# Fitting a helical minibinder to a bacterial PpiC domain

How do you grip a surface built largely from loops and strands, where greasy side chains sit among polar groups? Covering nonpolar surface is generally favorable, but a hydroxyl or backbone carbonyl that loses its water needs a new partner. That is the problem posed by our target, a bacterial PpiC domain-containing protein.

Target sequence: MLAGEMRARYILVETEASARKILEKMAQGADFSQLAQQLSIAPNAKQGGDLGFFGPGELMPEIEEVVVKLKVGELSPVVELPVGYIVVQRLN

Starting minibinder, 94 residues: DVLRELVREFKAAAAIEDRAEQLRALGDFAEDLVEELLEEAEERGRPESAEEIYRRFLSAASEDGLEVSSEQRERLRYFVYEFVAFFRRARRRQ

This is the structural model for those sequences.
């Protein structure tokens, strides 16, 4: 881990409705990593949606822009991408 | 060469009519693309960013006369970024 790096995880799903259900489940105390493993269609689903630590320019700009606006621990609203809909959680 | 074979593989994925099936095939293609080009760049001692890999592929596709739609380009770019991050994370664990 280098100084100034961020960490995040996200879940990618096909529909906005599915992404909203994830936010509802998180509000009810569900485990993000398990939801990612069960529901995410992203390449990192089996790793709980974890992106690890990353520096500037390492993420797709659209995702990085979401992460920088979040407080540590905070969940994003539903975000639309060309491949579907994501919910992002900042971890560092 | 590797890039010409990758353009041919992309053509097959891009020709899939079912949009969900095409998306999965584009993801599979991007994994192959990143694995090949990232490894090649490291062997040369000149690492490439996700953006550089993506643009190098698009340049090769253009030279071969392949038209890539705006939507296909955006989806490919997403997968390239994700797979570069994925492979680099796997390497740091070693």

The binder initially docks mainly through its fourth helix, facing target residues Y10, P43, L59, M60, P82 and V83. Each mutant is compared with the parent, the best design so far. All structures and binding changes here are computed, so however reasonable they look, none has been measured.

## 1. What do L23I and E71L do?

Result: Computed binding goes down. Binder position 23, on helix 2, touches target V83 with either side chain. On helix 4, L71 gains a contact with target P82, and binder R89 settles against target G52. These added contacts don't explain the decline.

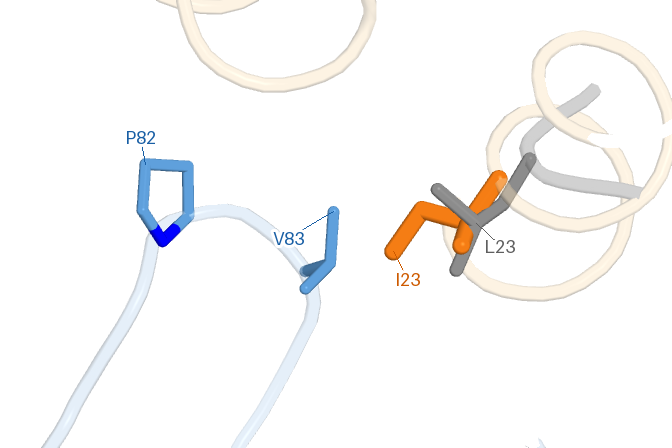
L23I near target P82 and V83, with the old side chain gray, the new one orange and target residues blue. Throughout, dashed lines are the polar contacts of just the one model drawn; the text follows the consensus of the predictions, so the two can differ.

## 2. How do E82A and R89S fare together?

Result: Computed binding holds about steady. Binder E82 hydrogen-bonds to target Y10, while alanine gives up that bond and touches target P43. Binder position 89 only grazes the target strand at L51 and G52, before and after. Neither long, charged side chain appears essential.

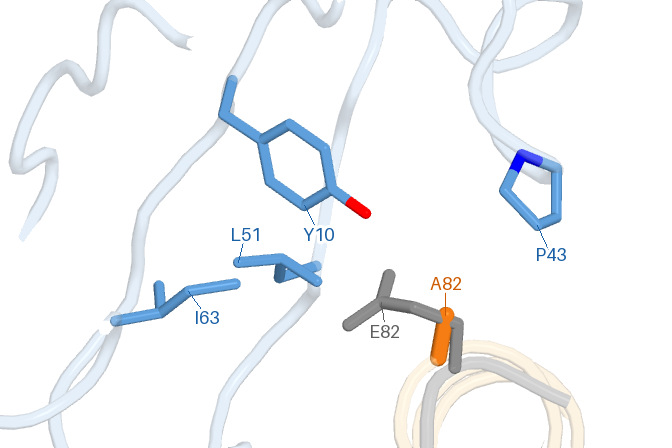
E82A with target Y10, P43, L51 and I63.

## 3. What if R89S is paired with Y81F?

Result: Computed binding falls sharply, and the mutant cannot be placed reliably. Binder Y81 lies against target L59, M60 and P61. Since R89S was tolerated in the previous mutant, suspicion falls on the missing tyrosine hydroxyl, although the parent shows no hydrogen bond for it.

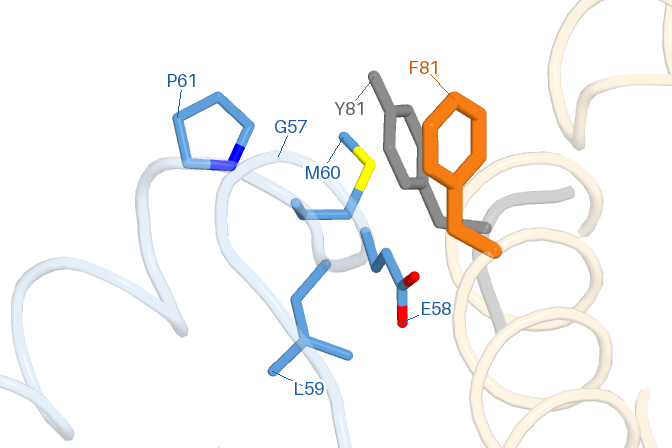
Y81F beside target G57, E58, L59, M60 and P61.

## 4. What comes of D18S, E74R, Y81R and R89T?

Result: There is a large drop in computed binding, with no dependable docking. Y81R puts a flexible, charged chain where a ring covered target L59 and M60, plausibly a poor match. But the binder also changes at 74, beside target P82, and at the more peripheral 18 and 89, so blame is uncertain.

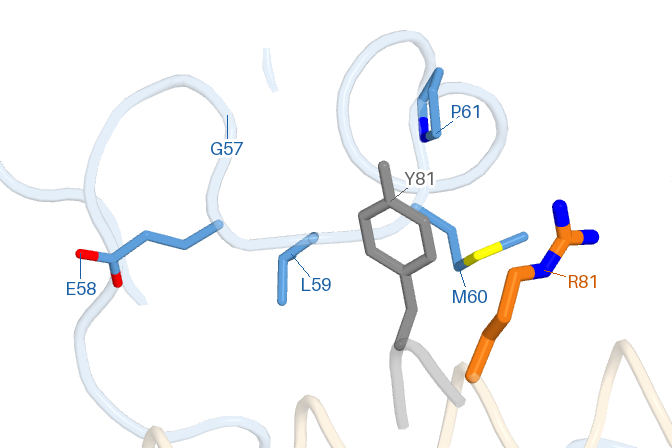
Y81R facing the target stretch from G57 to P61.

## 5. What is the effect of R77L and Y78I?

Result: Computed binding goes far down, leaving the complex ill defined. Binder R77 only skims the target, but Y78 hydrogen-bonds to target Y10 and nestles among L12, M60, L81 and V83. Isoleucine has neither a ring nor a polar group, making it the likelier culprit.

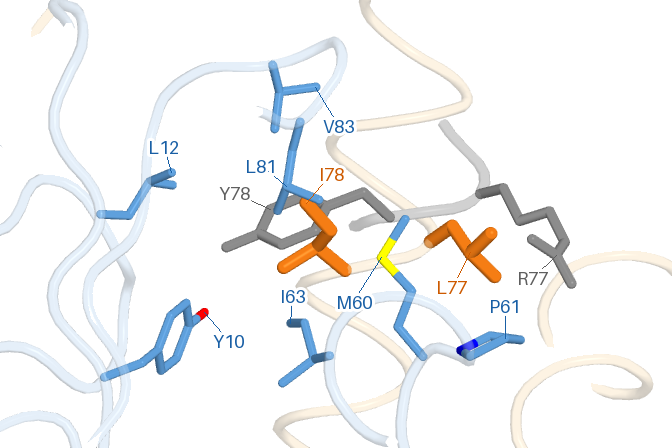
Y78I and R77L with target Y10, L12, M60, P61, I63, L81 and V83.

## 6. And R77M with Y81L?

Result: This pair lowers computed binding steeply, and no trustworthy arrangement emerges. Leucine keeps binder position 81 hydrophobic but lacks tyrosine's flat face and polar tip. Three replacements there have now accompanied large losses, suggesting that target L59 and M60 prefer tyrosine, though none was tested alone.

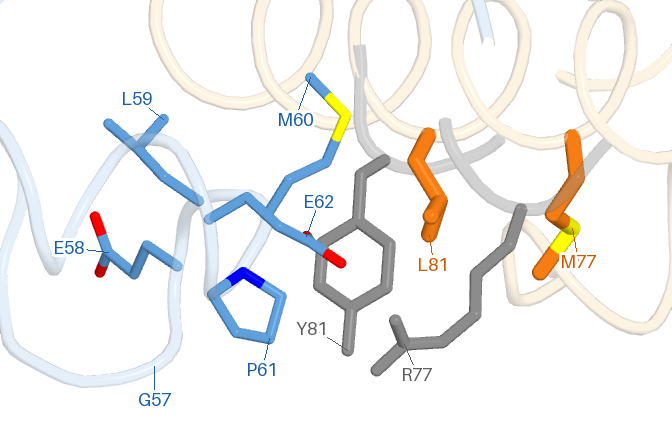
Y81L and R77M along the target stretch from G57 to E62.

## 7. What happens with E74V and R92M?

Result: Computed binding plunges, and the binder's position becomes uncertain. Its E74 rests on target P82, while its R92 just brushes target F53. Valine is less comfortable in a helix, and both mutations remove a charge, but such light contacts don't explain so large a loss.

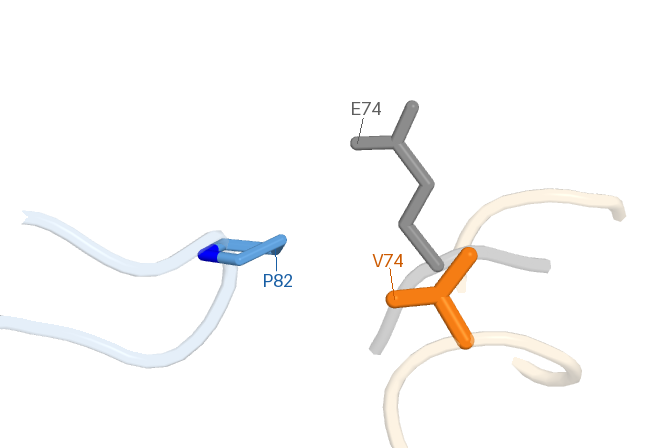
E74V next to target P82.

## 8. How about E74D, Y78F, F83Y and R92I?

Result: The mutant's computed binding goes down. Binder F78 stays in the hydrophobic patch, trading target L12 for I63, but cannot hydrogen-bond to target Y10. Binder D74 and Y83 keep their contacts with target P82 and P43, respectively, and I92 loses its faint one. The missing hydrogen bond is a reasonable, unproven cause.

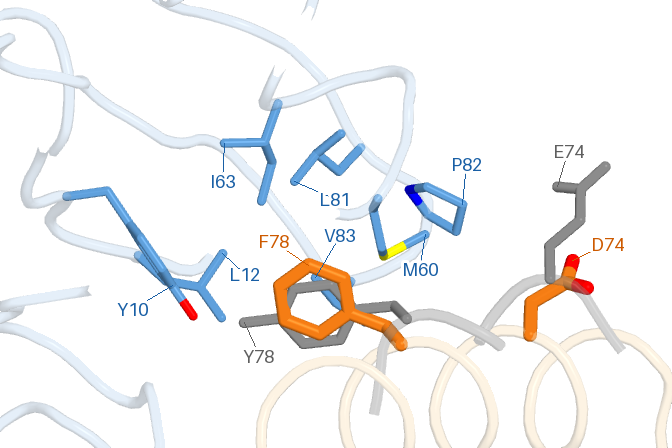
Y78F and E74D with target Y10, L12, M60, I63, L81, P82 and V83.

## 9. Where do F79Y and R89L lead?

Result: Computed binding drops a long way, without a credible docked structure. Binder F79 sits on target V83, where an added hydroxyl might be buried without a partner. R89L also removes a charge near target D50, so either mutation could be responsible.

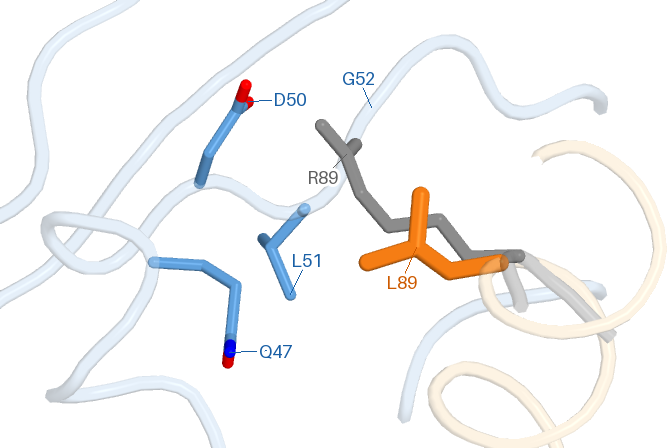
R89L near target Q47, D50, L51 and G52, with the mutant overlaid on the parent's pose.

## 10. What about E74D, E82P, F83R and R89H?

Result: Down goes computed binding, by a wide margin, and the docking is unresolved. Alanine was tolerated at binder position 82, but proline lacks a backbone NH and probably distorts the main contact helix. F83R also replaces the ring against target P43 with a charge, and the changes at 74 and 89 may contribute.

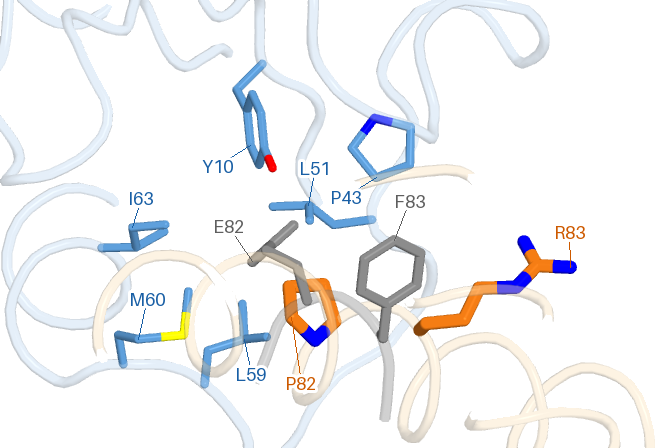
E82P and F83R with target Y10, P43, L51, L59, M60 and I63.

## 11. What do E74R, R75Q, A85V and R89T add up to?

Result: Computed binding goes up, and this mutant becomes the parent. Binder V85 reaches target L51, which alanine did not, and T89 hydrogen-bonds to that residue's backbone. Binder R74 and Q75 stay against target P82, though R75's backbone hydrogen bond is lost. A closer fit along the target strand may explain the gain, but no single mutation can claim it.

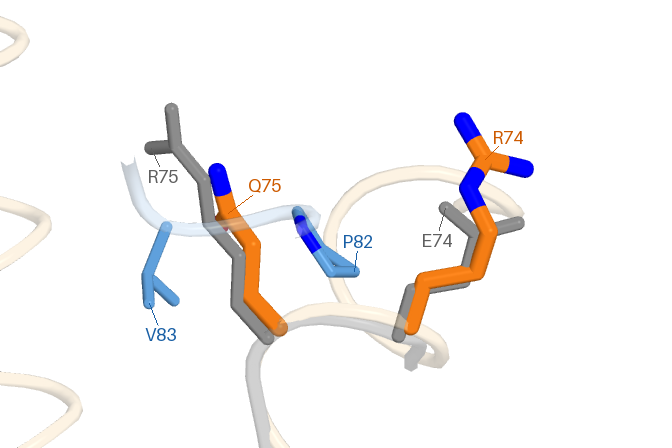
R75Q and E74R beside target P82 and V83.

## 12. What follows from R4K and F86T?

Result: Computed binding declines. Binder position 4, on helix 1, is away from the interface. Binder F86 covers target P43 and N44, which the small threonine fails to reach. Binder Y78 and F79 gain contacts, apparently too little to replace the ring.

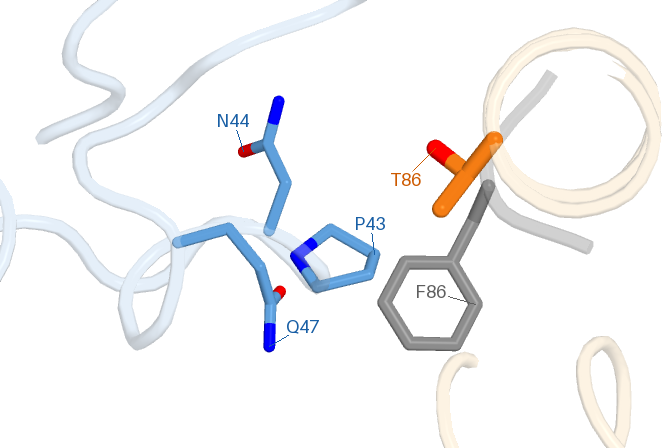
F86T with target P43, N44 and Q47.

## 13. How does L23I behave alongside Y78H?

Result: Computed binding rises, and both mutations are kept. Binder H78 covers less of the hydrophobic patch but still hydrogen-bonds to target Y10, which isoleucine and phenylalanine cannot do.

Binder I23 and R24 now reach target I41, R77 meets target M60, and Q75 bonds to the backbone of target P82. Meanwhile, binder T89 and R92 lose their polar links to target L51, F53 and E58. L23I was also in the first, weaker mutant, so its value may depend on its company.

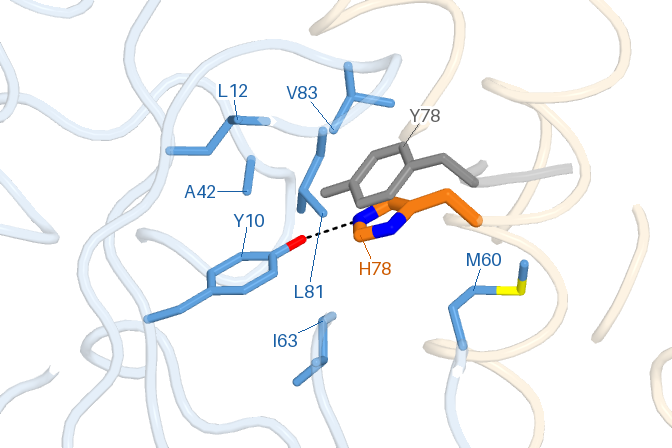
Y78H with target Y10, L12, A42, M60, I63, L81 and V83.

## 14. What changes with D1G and D28F?

Result: Up goes computed binding, giving a new parent. Binder position 1 makes no lasting contact, and position 28, on helix 2, only grazes target P43 in either form. A ring may suit proline better than a carboxylate does, but the contacts don't account for the gain.

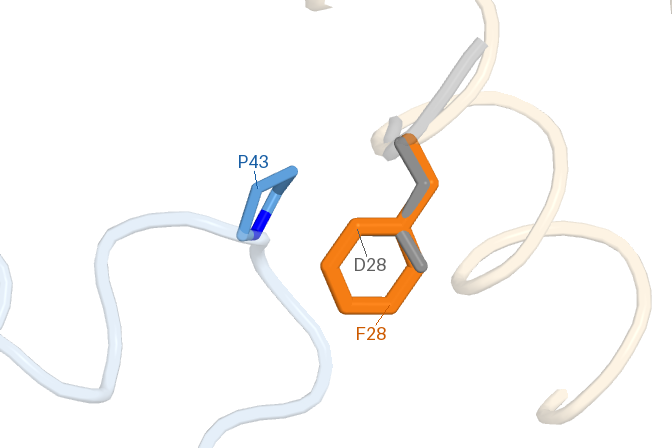
D28F near target P43.

## 15. What do F28S and F79E bring?

Result: A steep fall in computed binding, with no convincing placement. Binder F79 now lies among target L12, P43 and V83, where glutamate would probably bury a charge. F28S removes a second ring. With the earlier F79Y mutant, this suggests that position 79 needs a nonpolar side chain.

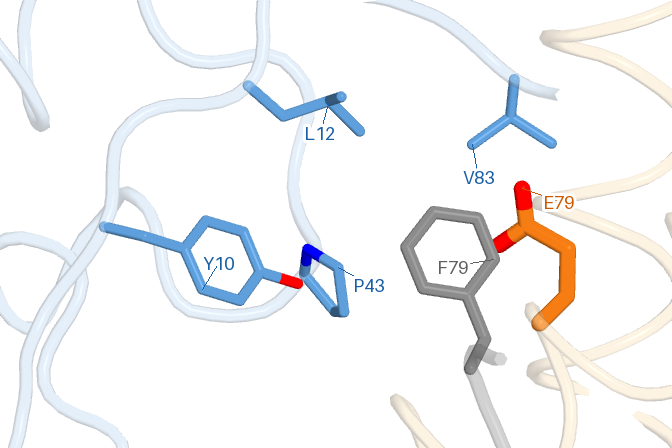
F79E with target Y10, L12, P43 and V83.

## 16. What if E82A comes with F83S?

Result: Computed binding climbs, and the pair is carried forward. Binder A82 gives up hydrogen bonds to target Y10 and N44, and S83 no longer touches target P43. Binder R77 leaves target M60, but H78 reaches it, while binder E31 and F79 gain target P43 and A42, respectively. Smaller side chains may let the helices settle closer, though E82A's earlier pairing with R89S brought no gain.

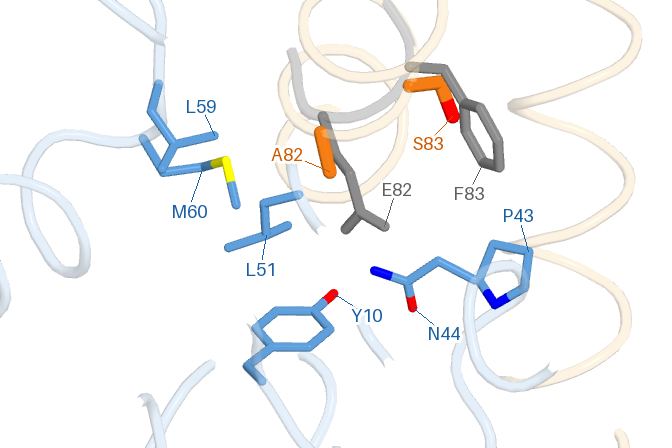
E82A and F83S with target Y10, P43, N44, L51, L59 and M60.

## The resulting design

Mutant 16 is the best overall, with computed binding far above the start and a confidently modelled interface. It carries D1G, L23I, D28F, E74R, R75Q, Y78H, E82A, F83S, A85V and R89T.

Final sequence: GVLRELVREFKAAAAIEDRAEQIRALGFFAEDLVEELLEEAEERGRPESAEEIYRRFLSAASEDGLEVSSEQRRQLRHFVYASVVFFRTARRRQ

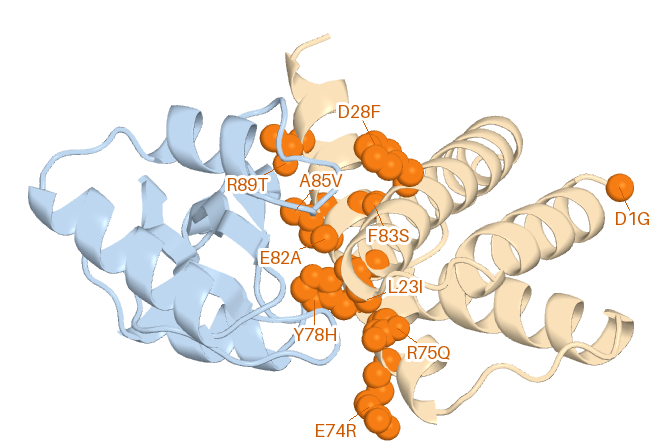
The final complex, with the target pale blue, the binder pale orange and side chains that differ from the start as orange spheres.

## What this target wants from a binder

The predictions favor a helix with rings at four positions. At binder 78, they prefer one that can hydrogen-bond to target Y10, such as histidine or tyrosine. Binder F79 covers target L12, A42, P43 and V83, and binder Y81 lies on target L59 and M60. Binder F86 ends up against target Q47, with its backbone bonded to target L51.

Around this core, the favored design holds target P82 with binder R74 and Q75. Compact V85 and T89 fit the target strand from G52 to F54, and binder R92 forms a salt bridge with target E5. Helix 2 widens the interface, with binder I23 and R24 on target I41, and binder F28 and E31 on target P43. Binder positions 82 and 83 can be small.

Because mutations always came in groups, the cautions are inferences. The predictions disfavor replacing binder Y81, adding polarity at 79, removing the hydrogen-bonding group at 78, shrinking F86 or putting proline in the contact helix.